Editing a minibinder against molybdopterin synthase

The target is the large subunit of molybdopterin synthase from Clostridiales Family XVII Incertae Sedis.

Target sequence: MKRYALVREPIRVEACLEDIQDPACGGQALFLGTVRNEFEGRPTRGLFYDAYPALAEKELARIGAELEAEFGVRNWVLVHRVGELAVGEVSVVVAVSAPHREAAFAACRAGIDRIKARVPIWKKELWADGGARWHDEPPAR

Starting binder sequence: MESDEEKLEDVLFRFKKFNKQFKNILKGAIKSGASGETFKELLKDYKEISDNFTSEIERLLKKIL

All structures and binding effects described here are predicted by computation; none has been measured in a laboratory.

Step 1 makes the edit Gly28→Ala in the binder's first helix, and it scores above the starting design. Glycine has no consistent contact with the target, whereas alanine's methyl group rests against target Arg118. That contact and alanine's preference for helices may both help, although binder Phe53 loses touch with target Tyr52. This design becomes the incumbent, the best so far and the base for further edits.

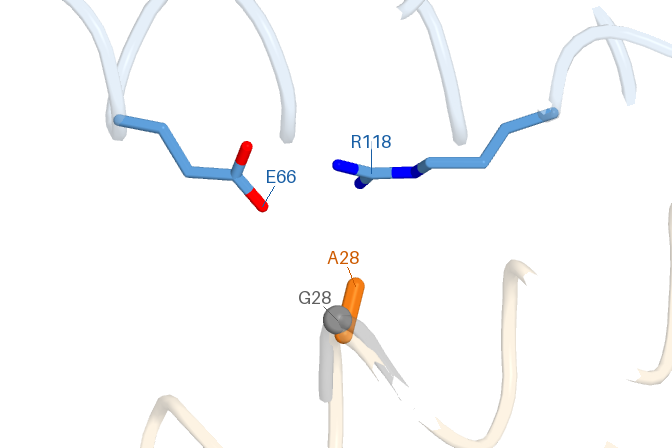
Gly28→Ala near target Glu66 and Arg118, with the old residue in gray, the new one in orange and target residues in blue. Each close-up shows one of several predicted models, with close polar atoms joined by dashes; the discussion ignores those that don't recur across predictions.

Step 2 pairs Arg14→Phe in the first helix with Thr38→Trp in the second, and is inferior by the score. Phe14 keeps arginine's contact with target Trp134 and adds Trp122, while Trp38 lies against target Arg62, which threonine only grazes. Losing arginine's charge may outweigh the added packing, but either edit could be responsible. Neither is kept.

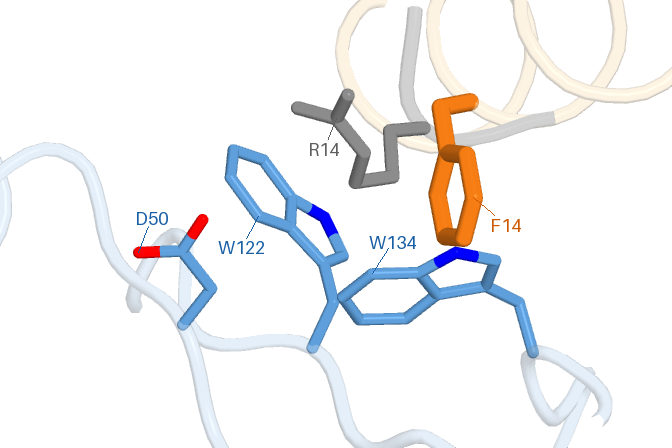
Arg14→Phe with target Asp50, Trp122 and Trp134.

In step 3, Leu42→Trp and Phe53→Tyr, both in the second helix, score below the incumbent. Leu42 lightly brushes target Leu55, Glu59 and Arg62; tryptophan settles on Arg62. The ring at binder position 53 switches from target Trp122 to Tyr52. Binder Glu41 gains a salt bridge to target Lys58, but binder Phe13 loses target Trp134, suggesting that the extra bulk shifts how the binder sits.

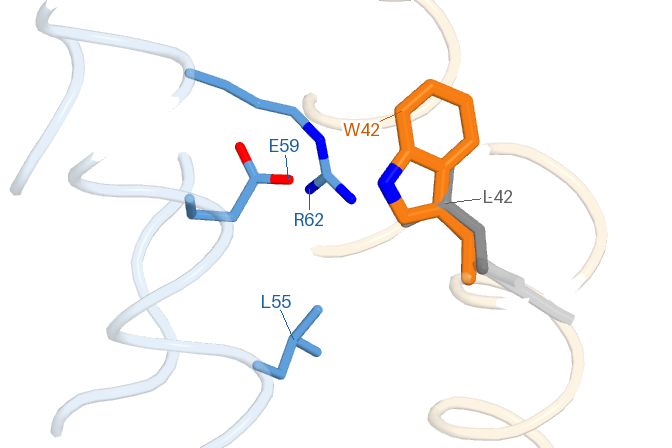
Leu42→Trp with target Leu55, Glu59 and Arg62.

Step 4 tries Phe13→Tyr and Lys17→Gln in the first helix, and scores about level with the incumbent, which stays. Tyrosine retains phenylalanine's contacts with target Trp134 and Asp136 but drops His135. Lys17 lies against target Trp122 and forms a salt bridge with Asp136, while glutamine only skims them. That bridge therefore seems dispensable here.

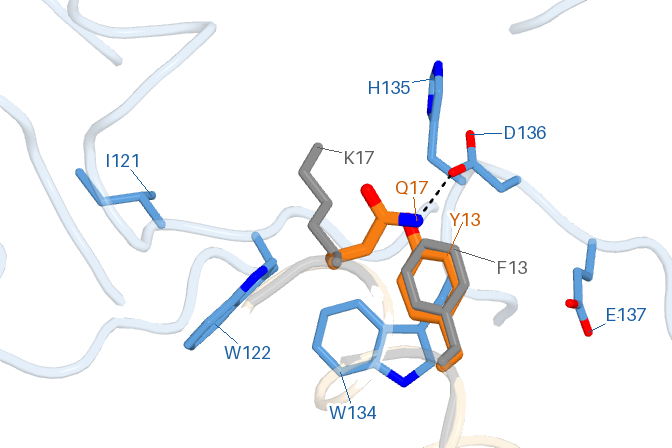
Phe13→Tyr and Lys17→Gln with target Trp122, Trp134, His135 and Asp136.

Step 5 combines Asp10→Asn and Ile25→Lys in the first helix, and is predicted to be severely damaging. In the incumbent, Asp10 hydrogen-bonds to target Trp134, and Ile25 nestles among target Leu55, Glu59 and Arg118. The edited binder cannot be placed reliably, so there are no new contacts to interpret. Burying a charge where isoleucine sits is a plausible cause, though the edits are not separated.

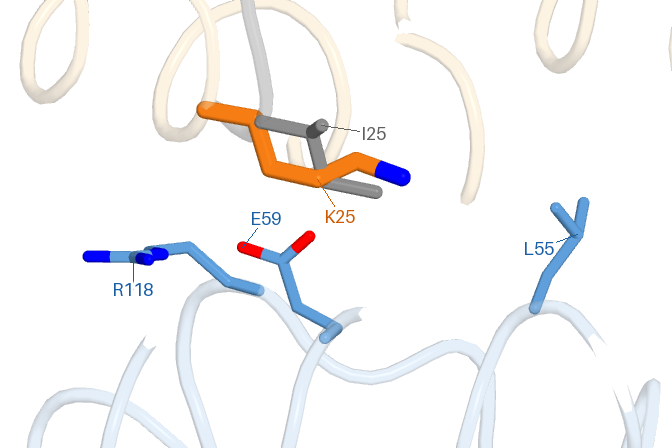
Ile25→Lys with target Leu55, Glu59 and Arg118.

Step 6 introduces Phe13→Ile with Lys17→Gln, and is superior by the score. Of phenylalanine's target partners, Trp134, His135 and Asp136, isoleucine keeps only Asp136. Gln17 gives up lysine's salt bridge and fits against target Trp122 and Pro138. This design differs from that of step 4 only at position 13, so isoleucine is favored over tyrosine alongside Gln17, perhaps because it leaves room for glutamine one helical turn away. Both edits are carried forward.

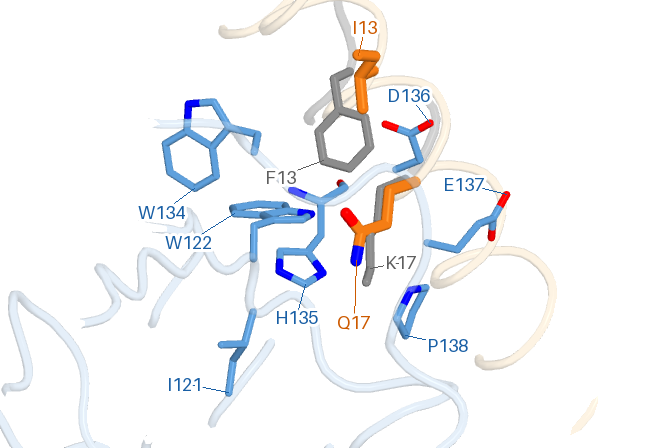
Phe13→Ile and Lys17→Gln with target Trp122, Trp134, Asp136 and Pro138.

In step 7, Asp10→Gly in the first helix and Lys40→Ile in the second score far above the incumbent. Glycine retains little of aspartate's contact with target Trp134, and neither residue at binder position 40 steadily meets the target. The gains appear elsewhere: binder Ile13 reaches target Trp134, and binder Glu2 and Arg14 form salt bridges with target Lys124 and Asp50, respectively. Removing aspartate may let the helix settle closer or free Arg14 for a new partner, but Ile40 could also contribute. Both edits join the incumbent.

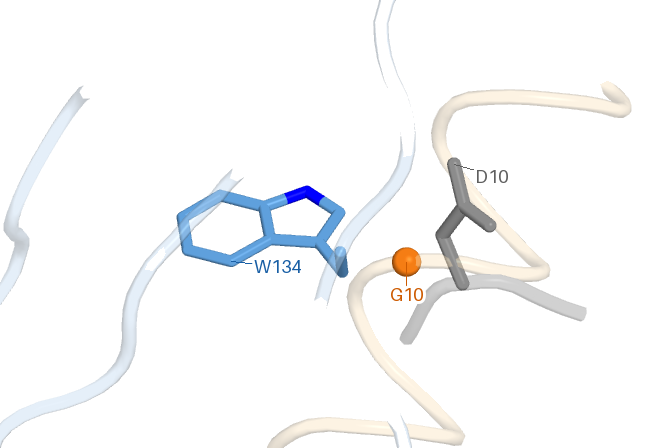
Asp10→Gly beside target Trp134.

Step 8 makes Lys16→Arg and Gln17→Asn in the first helix, which are predicted to be tolerated, without gain. Arginine preserves lysine's salt bridge to target Asp136. The shorter Asn17 leaves target Trp122 but keeps the hydrogen bond to the His135 backbone, adds one to the Asp136 backbone and touches Glu137. These exchanges appear to cancel, and the incumbent stands.

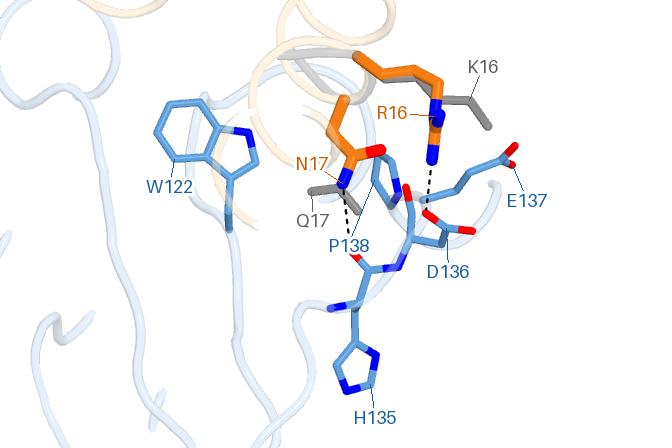
Lys16→Arg and Gln17→Asn with target Trp122, His135, Asp136 and Glu137.

Step 9, Ile13→Phe with Gln21→Asn in the first helix, is inferior by the score. Phenylalanine adds target His135 to isoleucine's contacts. Gln21 hydrogen-bonds to the target backbone at Val119 and Ile121; asparagine bonds to the Ala117 backbone instead, while still meeting Arg118 and Trp122. Binder Gln17 and Glu48 also lose their hydrogen bonds to target His135 and Tyr52, and binder Asp45 leaves target Leu55. The shorter amide may pull the binder out of register, although Phe13 may share the blame.

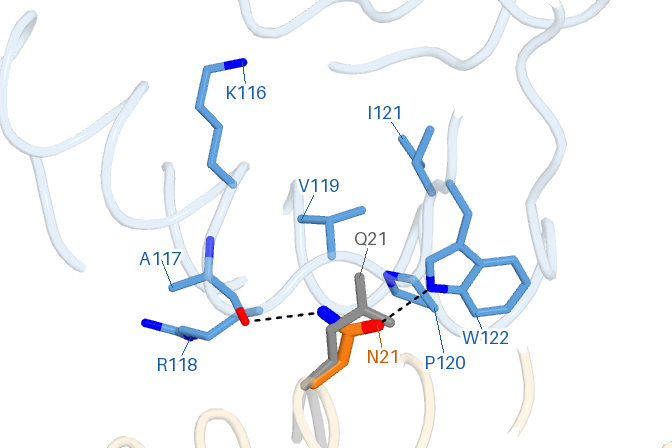
Gln21→Asn with target Ala117, Arg118, Val119, Ile121 and Trp122.

Step 10 places Asn52→Lys in the second helix and scores about the same as the incumbent. Lysine lies along target Tyr52, which asparagine hardly reaches, but the salt bridge from binder Glu2 to target Lys124 disappears. Gain and loss may offset each other, and the edit is not kept.

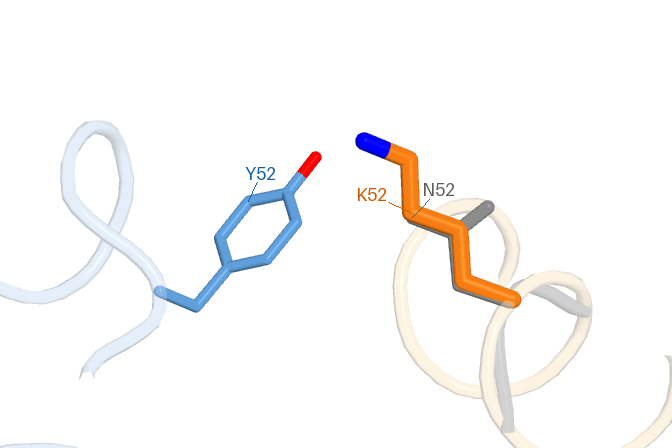
Asn52→Lys beside target Tyr52.

In step 11, Lys16→Arg alone is neutral by the score. Either positive side chain pairs with target Asp136, so charge seems to matter more than shape here. This also suggests that Asn17 is roughly neutral in step 8. Lys16 stays.

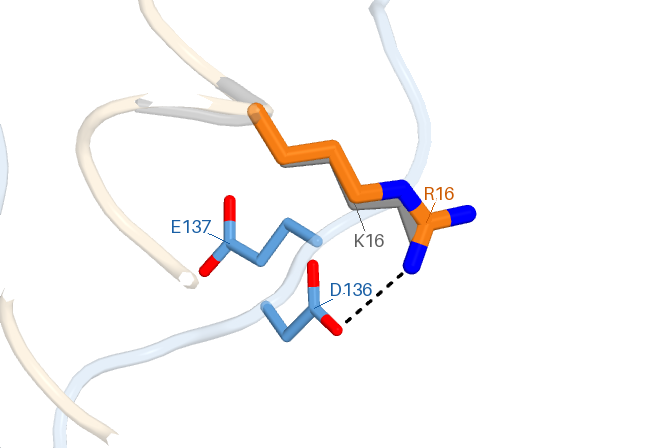
Lys16→Arg with target Asp136 and Glu137.

Step 12 tries Glu48→Val in the second helix, which is predicted to be tolerated but no improvement. Glutamate touches target Tyr52 and hydrogen-bonds to it, whereas valine has no lasting target contact. The bond apparently adds little, as is common when water can take a partner's place. The incumbent is unchanged.

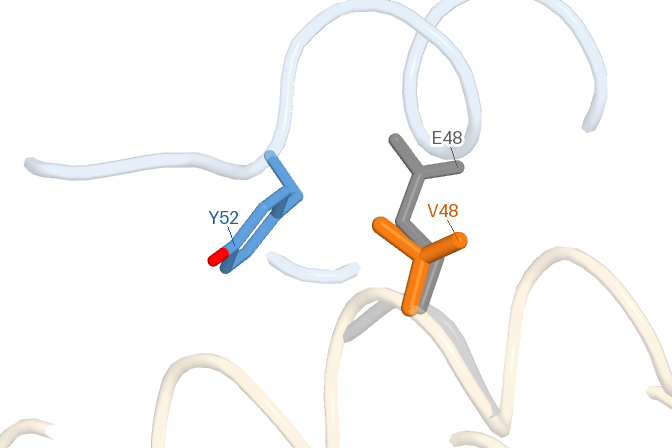
Glu48→Val beside target Tyr52.

Phe53→Trp, in step 13, scores on a par with the incumbent and is not adopted. Both rings rest on target Trp122, but with tryptophan, binder Ile49 loses target Leu55. The site seems to accept a larger aromatic group without rewarding it.

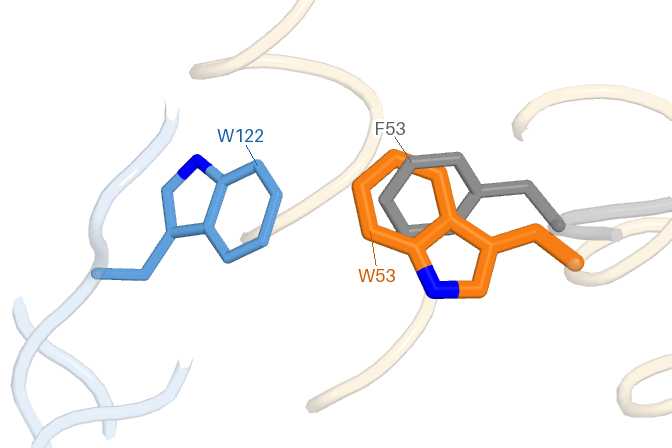
Phe53→Trp beside target Trp122.

Step 14 joins Glu2→Tyr, in the binder's opening loop, with Ile13→Trp, and scores far below the incumbent. Tyr2 trades the salt bridge with target Lys124 for a hydrogen bond to the Ala132 backbone. Trp13 keeps target Asp136 but leaves Trp134 for Glu137 and Pro138. Binder Gln17 loses target Trp122 and His135, and binder Gln21 loses its bond to target Ile121. The bulky ring may displace these glutamines, though the lost salt bridge could matter too.

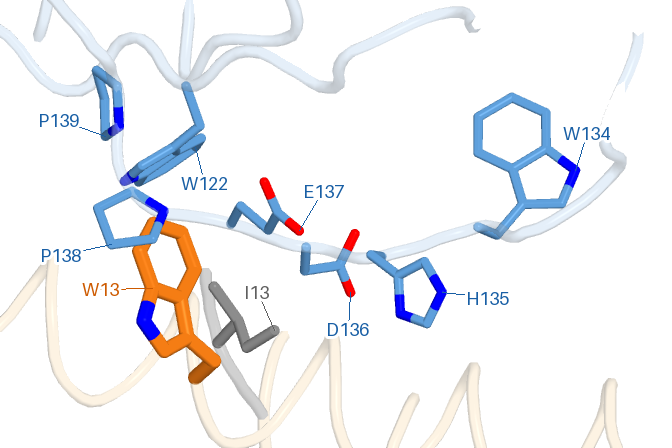
Ile13→Trp with target Trp122, Trp134, Asp136, Glu137 and Pro138.

In step 15, Arg14→Trp and Gln17→Thr are predicted to be strongly damaging. Arg14 bridges to target Asp50 and lies against Trp122 and Trp134; tryptophan keeps only Trp122. Thr17 touches target Pro138 in place of glutamine's partners Trp122, His135 and Asp136, and binder Phe53 also comes away from target Trp122. Each edit removes a polar link as well as packing, so both may contribute.

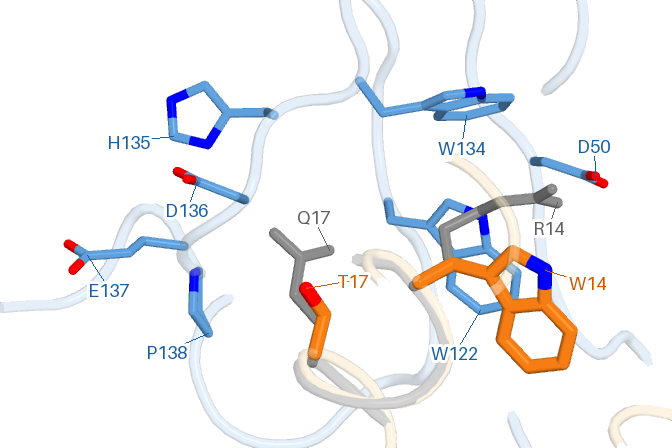
Arg14→Trp and Gln17→Thr with target Asp50, Trp122, Trp134, His135 and Pro138.

Step 16 makes Glu48→Lys and leaves the score essentially unchanged. Lysine lacks glutamate's hydrogen bond to target Tyr52 and only brushes that residue. Together with the valine result, this charge reversal suggests a permissive position. Glu48 remains.

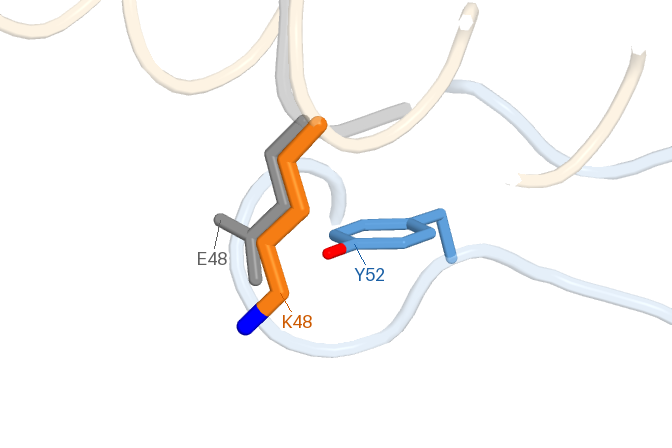
Glu48→Lys beside target Tyr52.

Step 17 combines Ala28→Val and Leu42→Phe, and scores below the incumbent. Valine meets target Arg118 as alanine does, while Phe42 leans on target Arg62 in place of leucine's light contacts with Leu55, Glu59 and Arg62. These contacts do not explain the decline. Valine's weaker helix preference could play a part, as could aromatic bulk at position 42, which echoes step 3.

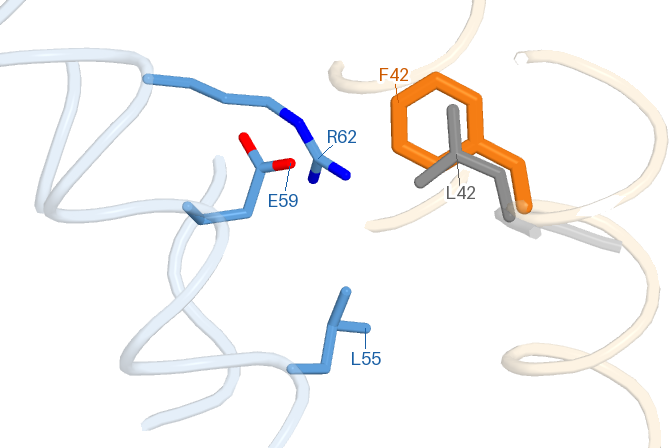
Leu42→Phe with target Leu55, Glu59 and Arg62.

The best design overall is the incumbent from step 7, carrying Asp10→Gly, Phe13→Ile, Lys17→Gln, Gly28→Ala and Lys40→Ile. It scores far above the start, and its interface is predicted with confidence.

Final binder sequence: MESDEEKLEGVLIRFKQFNKQFKNILKAAIKSGASGETFIELLKDYKEISDNFTSEIERLLKKIL

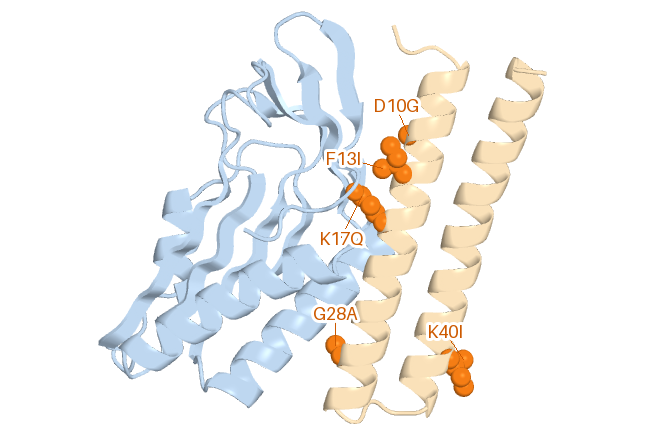
The final complex, with the target in pale blue, the binder in pale orange and side chains that differ from the start as orange spheres.

The predictions favor a binder whose first helix carries most of the interface. Around target Trp122, Trp134 and Asp136, they favor a moderately sized isoleucine at binder position 13, an arginine at 14 that also reaches target Asp50, a positive charge at 16 and an amide at 17. Glutamine at 21 has the length to bond to the target backbone at Val119 and Ile121. Hydrophobic binder residues Phe18, never varied, and Ile25 cover target Leu55, while alanine at 28 suits target Arg118. Binder Gly10 and Ile40 are favored as a pair, and come with a salt bridge from binder Glu2 to target Lys124.

On the second helix, Asp45, Ile49 and an aromatic residue at 53 provide supporting contacts, while positions 48 and 52 accept the substitutions tried. The predictions disfavor designs with aromatics at 14 or 42, tryptophan at 13, threonine at 17, asparagine at 21 or lysine at 25, though each of these warnings rests on paired edits. Overall, they favor a close fit that preserves the hydrogen bonds to the target backbone over added side-chain bulk.